Designing an antibody against ribonuclease Z

A tyrosine on a helix of bacterial ribonuclease Z offers a binder two things, a ring to lie against and a hydroxyl to hydrogen-bond with. Here an antibody Fv covers this tyrosine and the nearby strands and loops. Every structure and every change in binding is predicted, not measured.

Target: MKIKNKDNYVILADEYDDINDFVSFLEYQIPVKFKGQNVVLNLLDYKALTLDQLIMFMKVNTKHRATKQSFVIVTNTVNPDEIPVELVVVPTLQEGEDVVEMEEIERDLGF

Starting antibody: VH: QVQLQESGPGLVKPSQTLSLTCSFSGFSGDTSLSEWGWIRQPSGKGLEWLAYIPRNNRKEYNPSLKSRLTISKDTSKNQVSLKITSVTAADTAVYFCARVENNALAYWGQGTLVTVSS VL: DIQMTQSTSSLSASVGDRVTITCRASQRVINNLAWYQQKPGKAVKLLIYYADKLQSGVPSRFSGSGSGTDYTLTISSLQQEDFATYFCQQNFGPPSTFGQGTKLEIK

This is the structural model for those sequences.
Amino acid sequence: MKIKNKDNYVILADEYDDINDFVSFLEYQIPVKFKGQNVVLNLLDYKALTLDQLIMFMKVNTKHRATKQSFVIVTNTVNPDEIPVELVVVPTLQEGEDVVEMEEIERDLGF
Amino acid sequence: QVQLQESGPGLVKPSQTLSLTCSFSGFSGDTSLSEWGWIRQPSGKGLEWLAYIPRNNRKEYNPSLKSRLTISKDTSKNQVSLKITSVTAADTAVYFCARVENNALAYWGQGTLVTVSS
Amino acid sequence: DIQMTQSTSSLSASVGDRVTITCRASQRVINNLAWYQQKPGKAVKLLIYYADKLQSGVPSRFSGSGSGTDYTLTISSLQQEDFATYFCQQNFGPPSTFGQGTKLEIK
């Protein structure tokens, strides 16, 4: 797994081409290594990611957001109208980072 | 009681493959979810992390040795194995296996000395 | 790679002393930091995980603290059996790396 360490968030990307294994890995690794950290999940290397594959991240998303941390998915292969509202999905890495920063400001202000 | 024991050849010639086995016992729960690591300590040097096998089979290797390392787990035999191909004198060290819990090396074996000498 | 630095390689102390050993990471490790004790002829022992959590069976005189890049192991009242080499490890990003160790010796 590729990890970019930022001041108040991490950017995670897969090193392999196996989405099922990556989901399983993150379900363990996120609560173990990234407790209390905002996460940007960069899936841009998955050039044909489907809605069904995106939804596989729902469990890890829900658990991580329950800890009052951001979980933002970056992909551009899924129709935005089909994405469940529980998933925060943006098409570019820059937008993913911007969403984390905005959500941190909102949490700091108590909203 | 939790026990780990490394076993290995003691002496290996350069260019050969070093094979190490870690036998473990005294752990409760589902051994398919167990996580393990290998560490070495060359004489007069610090500790060097070699490999990690997590519960989801995404093995991690030290990049400086990645092409030479293979870690595997056999839960039916209660064993973890490490292979290092094409050994040199630089691979002379004490080798440790360890069980990973809470993202730390919770239990270590006693270590086994491996000498690479022509 | 994340470099772990223990600035003190050797430390002399007496039984009953309060001892502090420090470890600095070259980047933040988000409390993915462990402390170990090594004695000759014995298995390495985990003392502290997640920077400040005491491993089961470790005496309460051992404690860990710190965050970000700076971490500390403290022994509140040194005992005869605590003379050993102590080292930290980050397990945030591969490769996992260790500090070079701090040898605690009898004064």

Numbering is sequential along each chain. Antibody residues carry VH or VL, and all others belong to the target. At the start, VH E35 and VH R55 meet that tyrosine, Y28, while VH R58 forms salt bridges with D14 and D21. The VL loops cover N5, K33, F34 and Q37.

1. The first changes are VH R55→P and VL P94→Y. The predicted outcome is an improvement. Proline rests against Y28 as arginine did, and the new tyrosine hydrogen-bonds to K33 from a CDR-L3 position that had no lasting contact. Its longer reach and hydroxyl plausibly help, though neither change is tested alone. Both enter the working design.

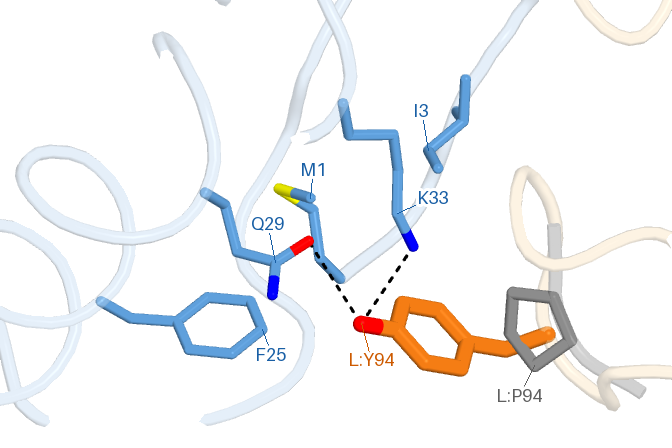
VL P94→Y, with the old side chain gray, the new one orange, and target residues including I3, Q29 and K33 blue. Dashes in these pictures mark polar contacts in a single prediction; the description keeps to bonds found in a majority of the models.

2. With VH P54→F, VH N56→K and VH E60→Y in CDR-H2, the antibody is predicted to bind far better. Phenylalanine takes over proline's contacts with F25 and Y28, presumably offering those rings more surface. Tyrosine replaces an acid near E15 and reaches M1 and Y16, while lysine gives up asparagine's bond to the D21 backbone. The credit cannot be divided, and all three are carried forward.

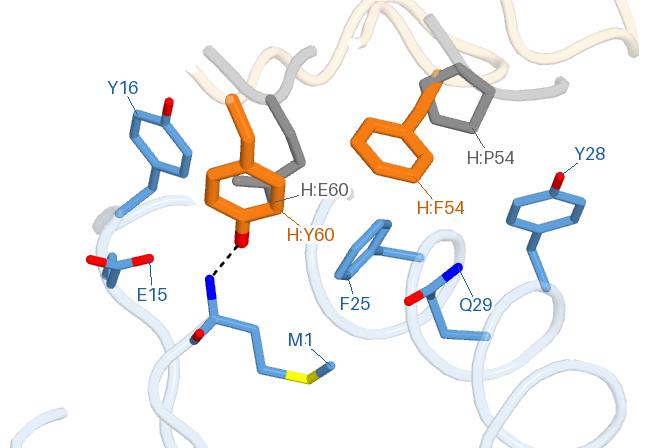
VH E60→Y and VH P54→F beside target M1, E15, Y16, F25 and Y28.

3. After VH E35→W and VH K56→T, computed affinity stands below that of the working design. Tryptophan lies against Y28 and V32 but loses glutamate's hydrogen bond to Y28. VH position 56 only grazes the target either way, so the lost bond is the likelier cause. Neither change is kept.

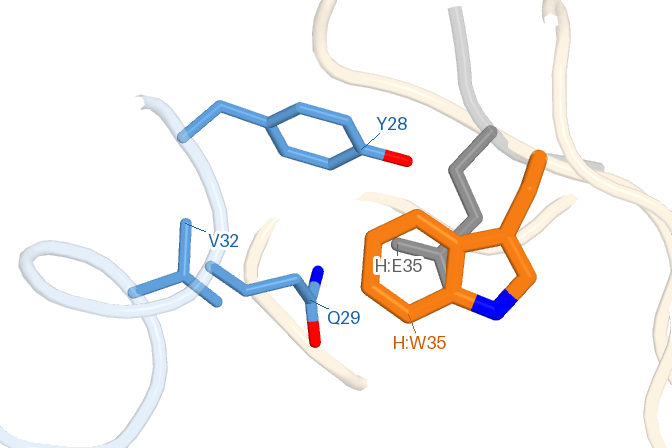
VH E35→W beside target Y28, Q29 and V32.

4. Given VL F92→W and VL Y94→D, the antibody is expected to bind far worse. Tryptophan keeps phenylalanine's contacts, adding V10 and a hydrogen bond to N5. Aspartate loses tyrosine's bonds to Q29 and K33 and sits near E15, where charge repulsion may add to the cost. The pair is dropped.

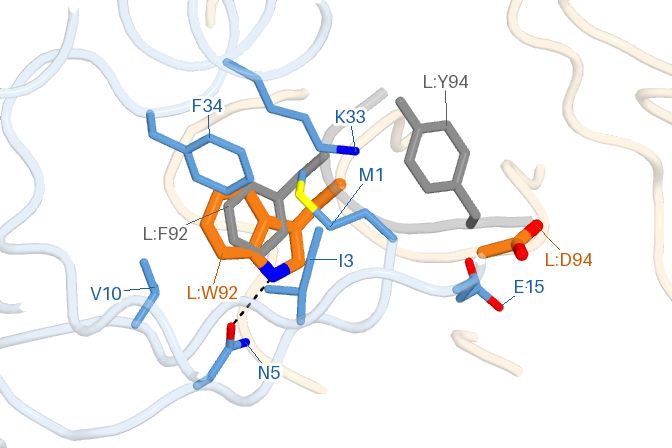
VL F92→W and VL Y94→D beside target N5, V10, E15, K33 and F34.

5. The variant with VH F54→H and VL F92→Y is modelled as looser than the working design. The smaller, more polar histidine holds F25 but lets go of Y28. The new tyrosine gains a bond to N5, while its packing against K33 and the bond from VL Y94 to Q29 disappear. Either change could be responsible.

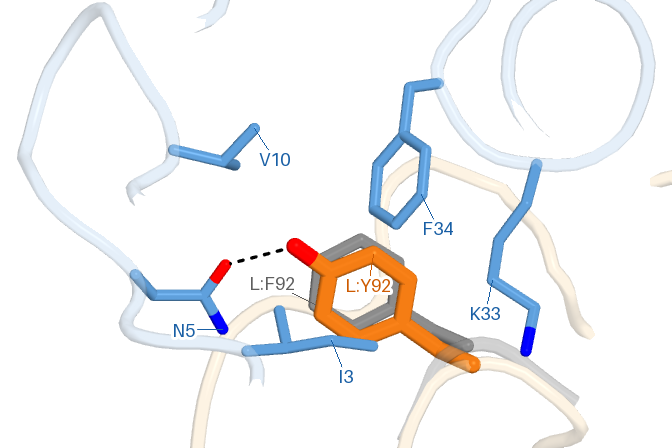
VL F92→Y beside target I3, N5, K33 and F34.

6. For VH R58→Y and VL Y50→F, the predicted interface is worse. Tyrosine trades arginine's salt bridges to D14 and D21 for a hydrogen bond to D14. In CDR-L2, phenylalanine still touches V32 but has no hydroxyl to bond with its backbone. Both polar losses may contribute, and the working design stays.

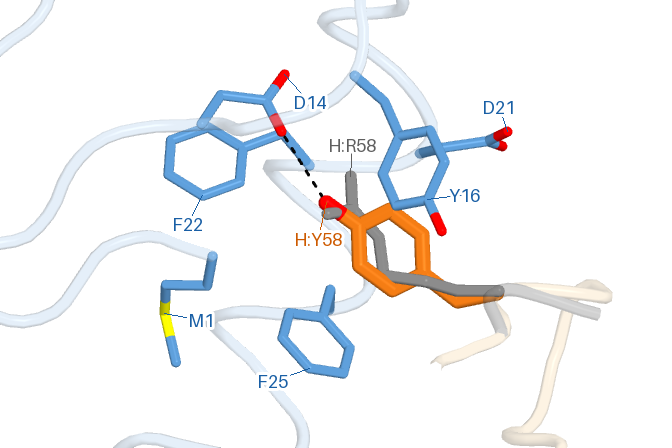
VH R58→Y beside target D14, Y16, D21 and F25.

7. Next come VH F54→I, VL R28→Y and VL N91→Q. The computed outcome is a large decline. In CDR-L1, arginine bonds to N5, Q37 and the backbone of K6 and Y9, whereas tyrosine merely leans on N5. A rigid ring probably cannot replace a flexible side chain rich in hydrogen-bond donors. Isoleucine also loses Y28, and VL position 91 loses its backbone bond to K33.

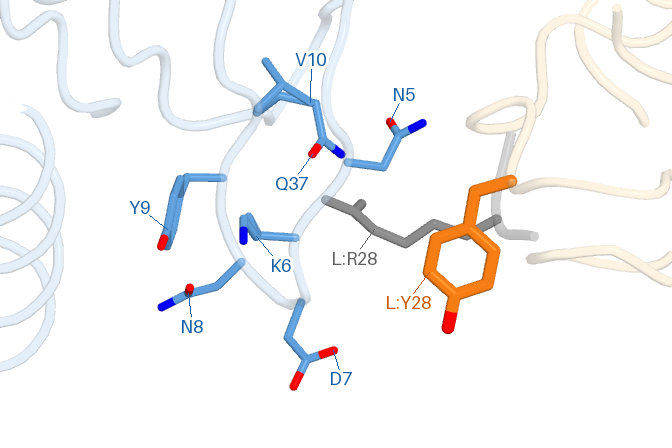
VL R28→Y beside target N5, K6, Y9 and Q37.

8. If VH P55→N and VL Y94→V are made, predicted binding is far worse. Asparagine exchanges proline's contact with Y28 for a hydrogen bond to D21. Valine, short and nonpolar, keeps no hold on Q29 or K33. Together with trial 4, this suggests that VL Y94 matters for its reach to the helix.

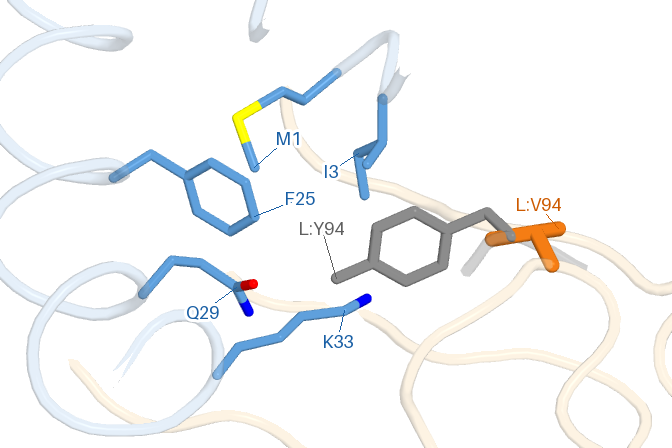
VL Y94→V with target I3, F25, Q29 and K33.

9. After VH R58→M and VL N32→H, modelled affinity falls far below that of the working design. Methionine lies along Y16, D21 and F25 but has no charge to pair with the acids. Histidine preserves asparagine's contacts with K33, yet VL Q27, VL R28 and VL Y50 lose hydrogen bonds, so the damage may involve both chains.

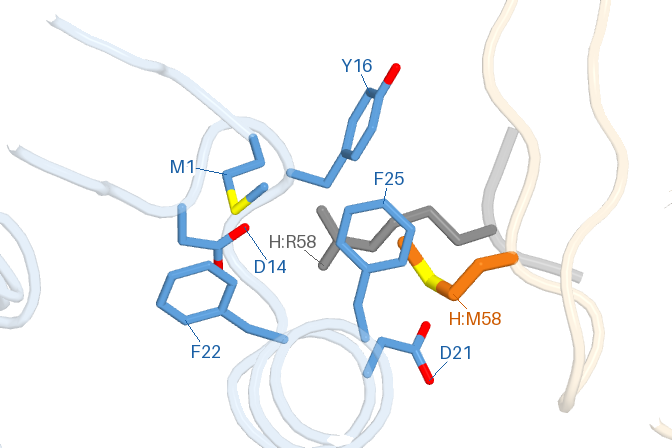
VH R58→M beside target D14, Y16, D21 and F25.

10. Given VH F54→K, VL R28→Q and VL F92→Q, the antibody is expected to bind far more weakly. It shifts on the target. Lysine leaves F25 and Y28 for a salt bridge with E95, VL Q28 finds no stable partner, and VL Q92 only brushes target T92. Removing several anchors together probably unseats it.

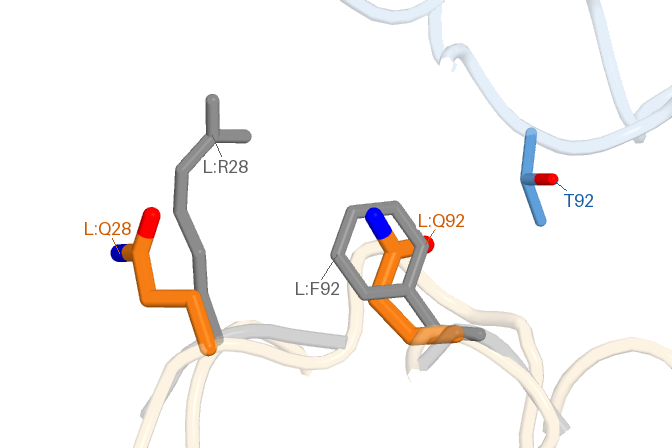
VL R28→Q and VL F92→Q with target T92, the old binder overlaid on the new pose.

11. The variant with VH E35→M, VH R58→I and VL Y50→Q is predicted to be far looser. Methionine stays against Y28 and isoleucine against F25, but the hydrogen bond to Y28 and the salt bridges to D14 and D21 are gone. Glutamine hardly reaches V32. Nonpolar contact seems a poor substitute for these polar links.

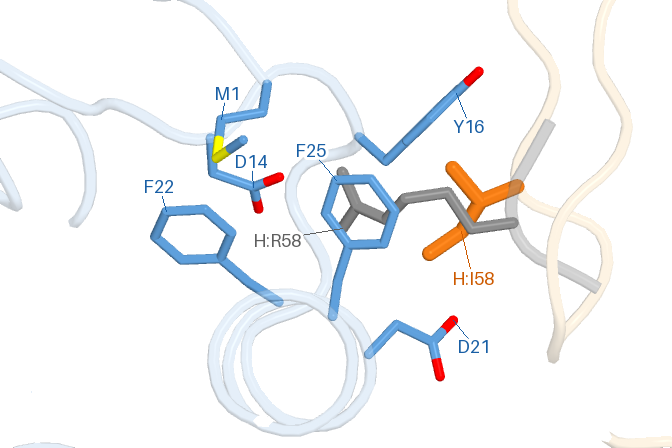
VH R58→I beside target D14, D21, F22 and F25.

12. For VH R58→T, VL N91→T and VL F92→Y, the computed interface is far worse. The antibody sits differently, with VH T58 at K35 and VL Y92 against F25 and Y28. The salt bridges of VH R58 and the CDR-L3 backbone bonds to K33 are lost. So broad a rearrangement hides each change's share.

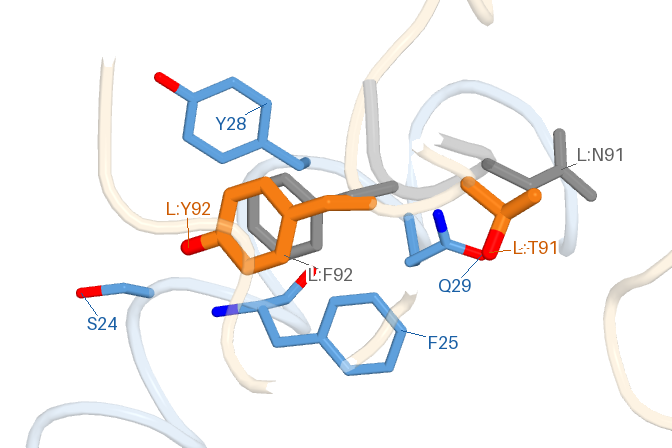
VL F92→Y and VL N91→T with target F25, Y28 and Q29, the old binder overlaid on the new pose.

13. The working design, still that of trial 2, receives VH P55→Y, VH K56→R and VL I30→S. The predicted outcome is a steep decline. Serine adds a hydrogen bond to Q37, and arginine stays as peripheral as lysine. Tyrosine loses proline's contact with Y28, and neighbouring VH F54 loses Y28 too. Proline's rigidity may help hold this loop against the helix.

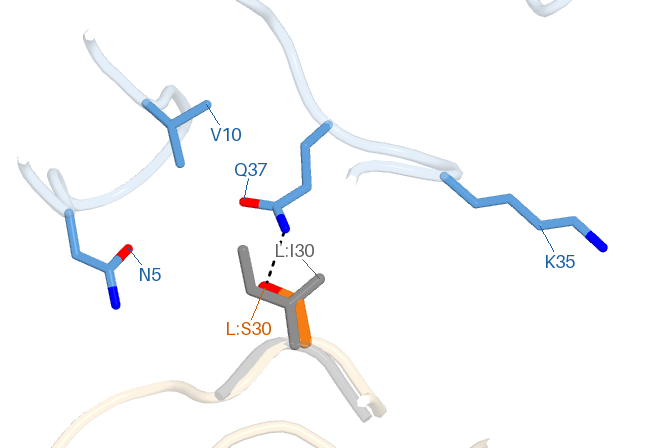
VL I30→S beside target N5, V10, K35 and Q37.

14. With VH F54→Y and VL F92→Q, the antibody is predicted to bind about equally well. Tyrosine keeps F25 and Y28 and adds Q29. Glutamine gives up phenylalanine's packing and backbone bond but hydrogen-bonds to N5 and Q37. Both changes may be tolerated, or a gain may offset a loss. Neither is adopted.

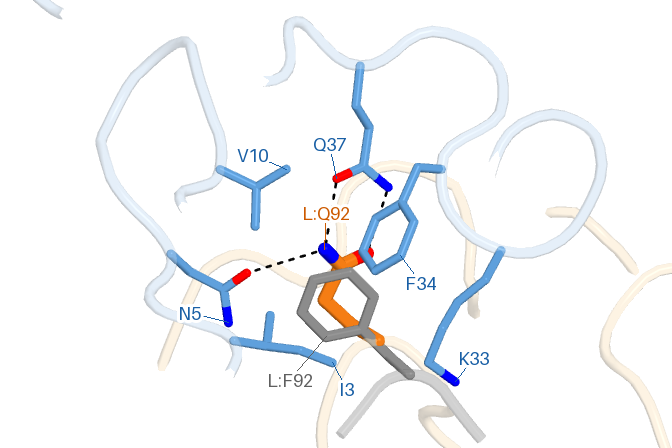
VL F92→Q beside target I3, N5, F34 and Q37.

15. After VH R58→Y and VH Y60→E, computed affinity is roughly level with that of the working design. The salt bridges to D14 and D21 vanish, but the new tyrosine covers Y16, D21 and F25, and both new residues bond to the M1 backbone. Arginine thus appears replaceable in this setting, although the contacts do not show why an acid near E15 is tolerated. The working design stays.

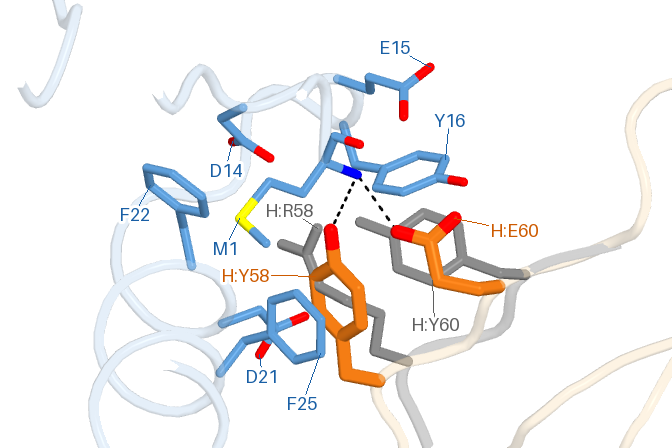
VH R58→Y and VH Y60→E beside target M1, D14, E15, Y16 and D21.

16. Given VH Y60→E and VL I30→S, the antibody is expected to bind better. Serine keeps isoleucine's contact with Q37 and adds a hydrogen bond, a plausible match for that polar amide. Glutamate retains the bond to the M1 backbone but loses tyrosine's packing and lies near E15. The contacts point toward serine, though no trial isolates it. Both changes are kept.

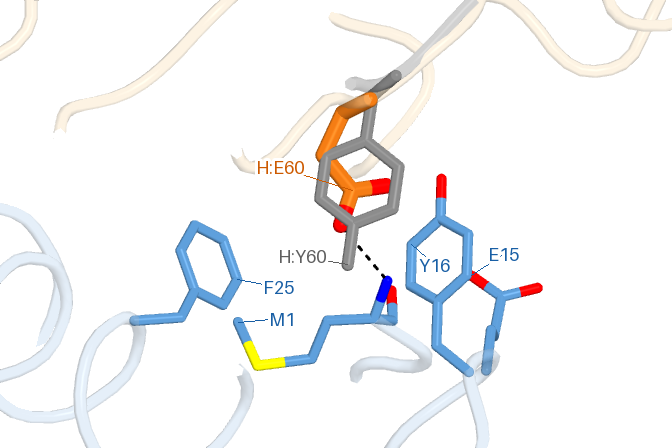
VH Y60→E beside target M1, E15, Y16 and F25.

The best design overall is that of trial 16, predicted to bind far better than the start, with a confidently modelled interface. It carries VH P54→F, VH R55→P, VH N56→K, VL I30→S and VL P94→Y, while VH position 60 is back to glutamate.

Final antibody: VH: QVQLQESGPGLVKPSQTLSLTCSFSGFSGDTSLSEWGWIRQPSGKGLEWLAYIFPKNRKEYNPSLKSRLTISKDTSKNQVSLKITSVTAADTAVYFCARVENNALAYWGQGTLVTVSS VL: DIQMTQSTSSLSASVGDRVTITCRASQRVSNNLAWYQQKPGKAVKLLIYYADKLQSGVPSRFSGSGSGTDYTLTISSLQQEDFATYFCQQNFGYPSTFGQGTKLEIK

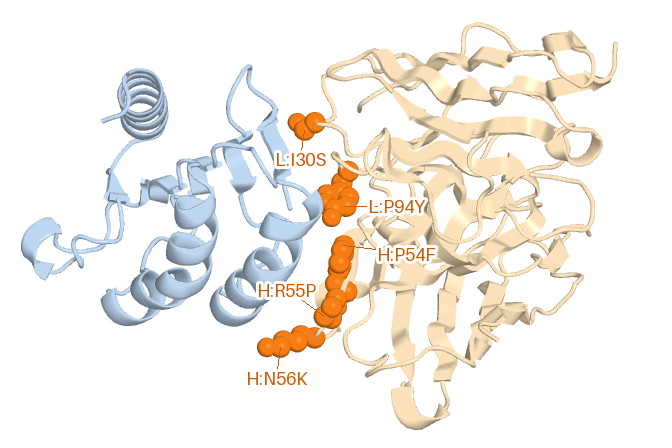
The whole final complex, with the target pale blue, the antibody pale orange, and side chains that differ from the start as orange spheres.

Because the changes come in groups, what this target wants at each position is an inference. At the helix bearing F25 and Y28, the predictions favor phenylalanine or tyrosine at VH 54, proline at VH 55, and glutamate at VH 35 to bond with Y28. Beside D14 and D21 they favor arginine at VH 58, with tyrosine tolerated alongside VH E60. VH 60 accepts glutamate or tyrosine, and VH K56 makes little contact.

Across VL, the predictions favor hydrogen bonding: arginine at VL 28 for the stretch from N5 to Y9, serine at VL 30 for Q37, tyrosine at VL 50 for the V32 backbone, and tyrosine at VL 94 for Q29 and K33. VL N32, VL N91 and VL F92 also hold K33, though glutamine at VL 92 is tolerated alongside VH Y54. The predictions disfavor combinations that pull CDR-H2 off Y28, shorten VL 94, replace polar links with nonpolar contact alone, or remove several anchors at once.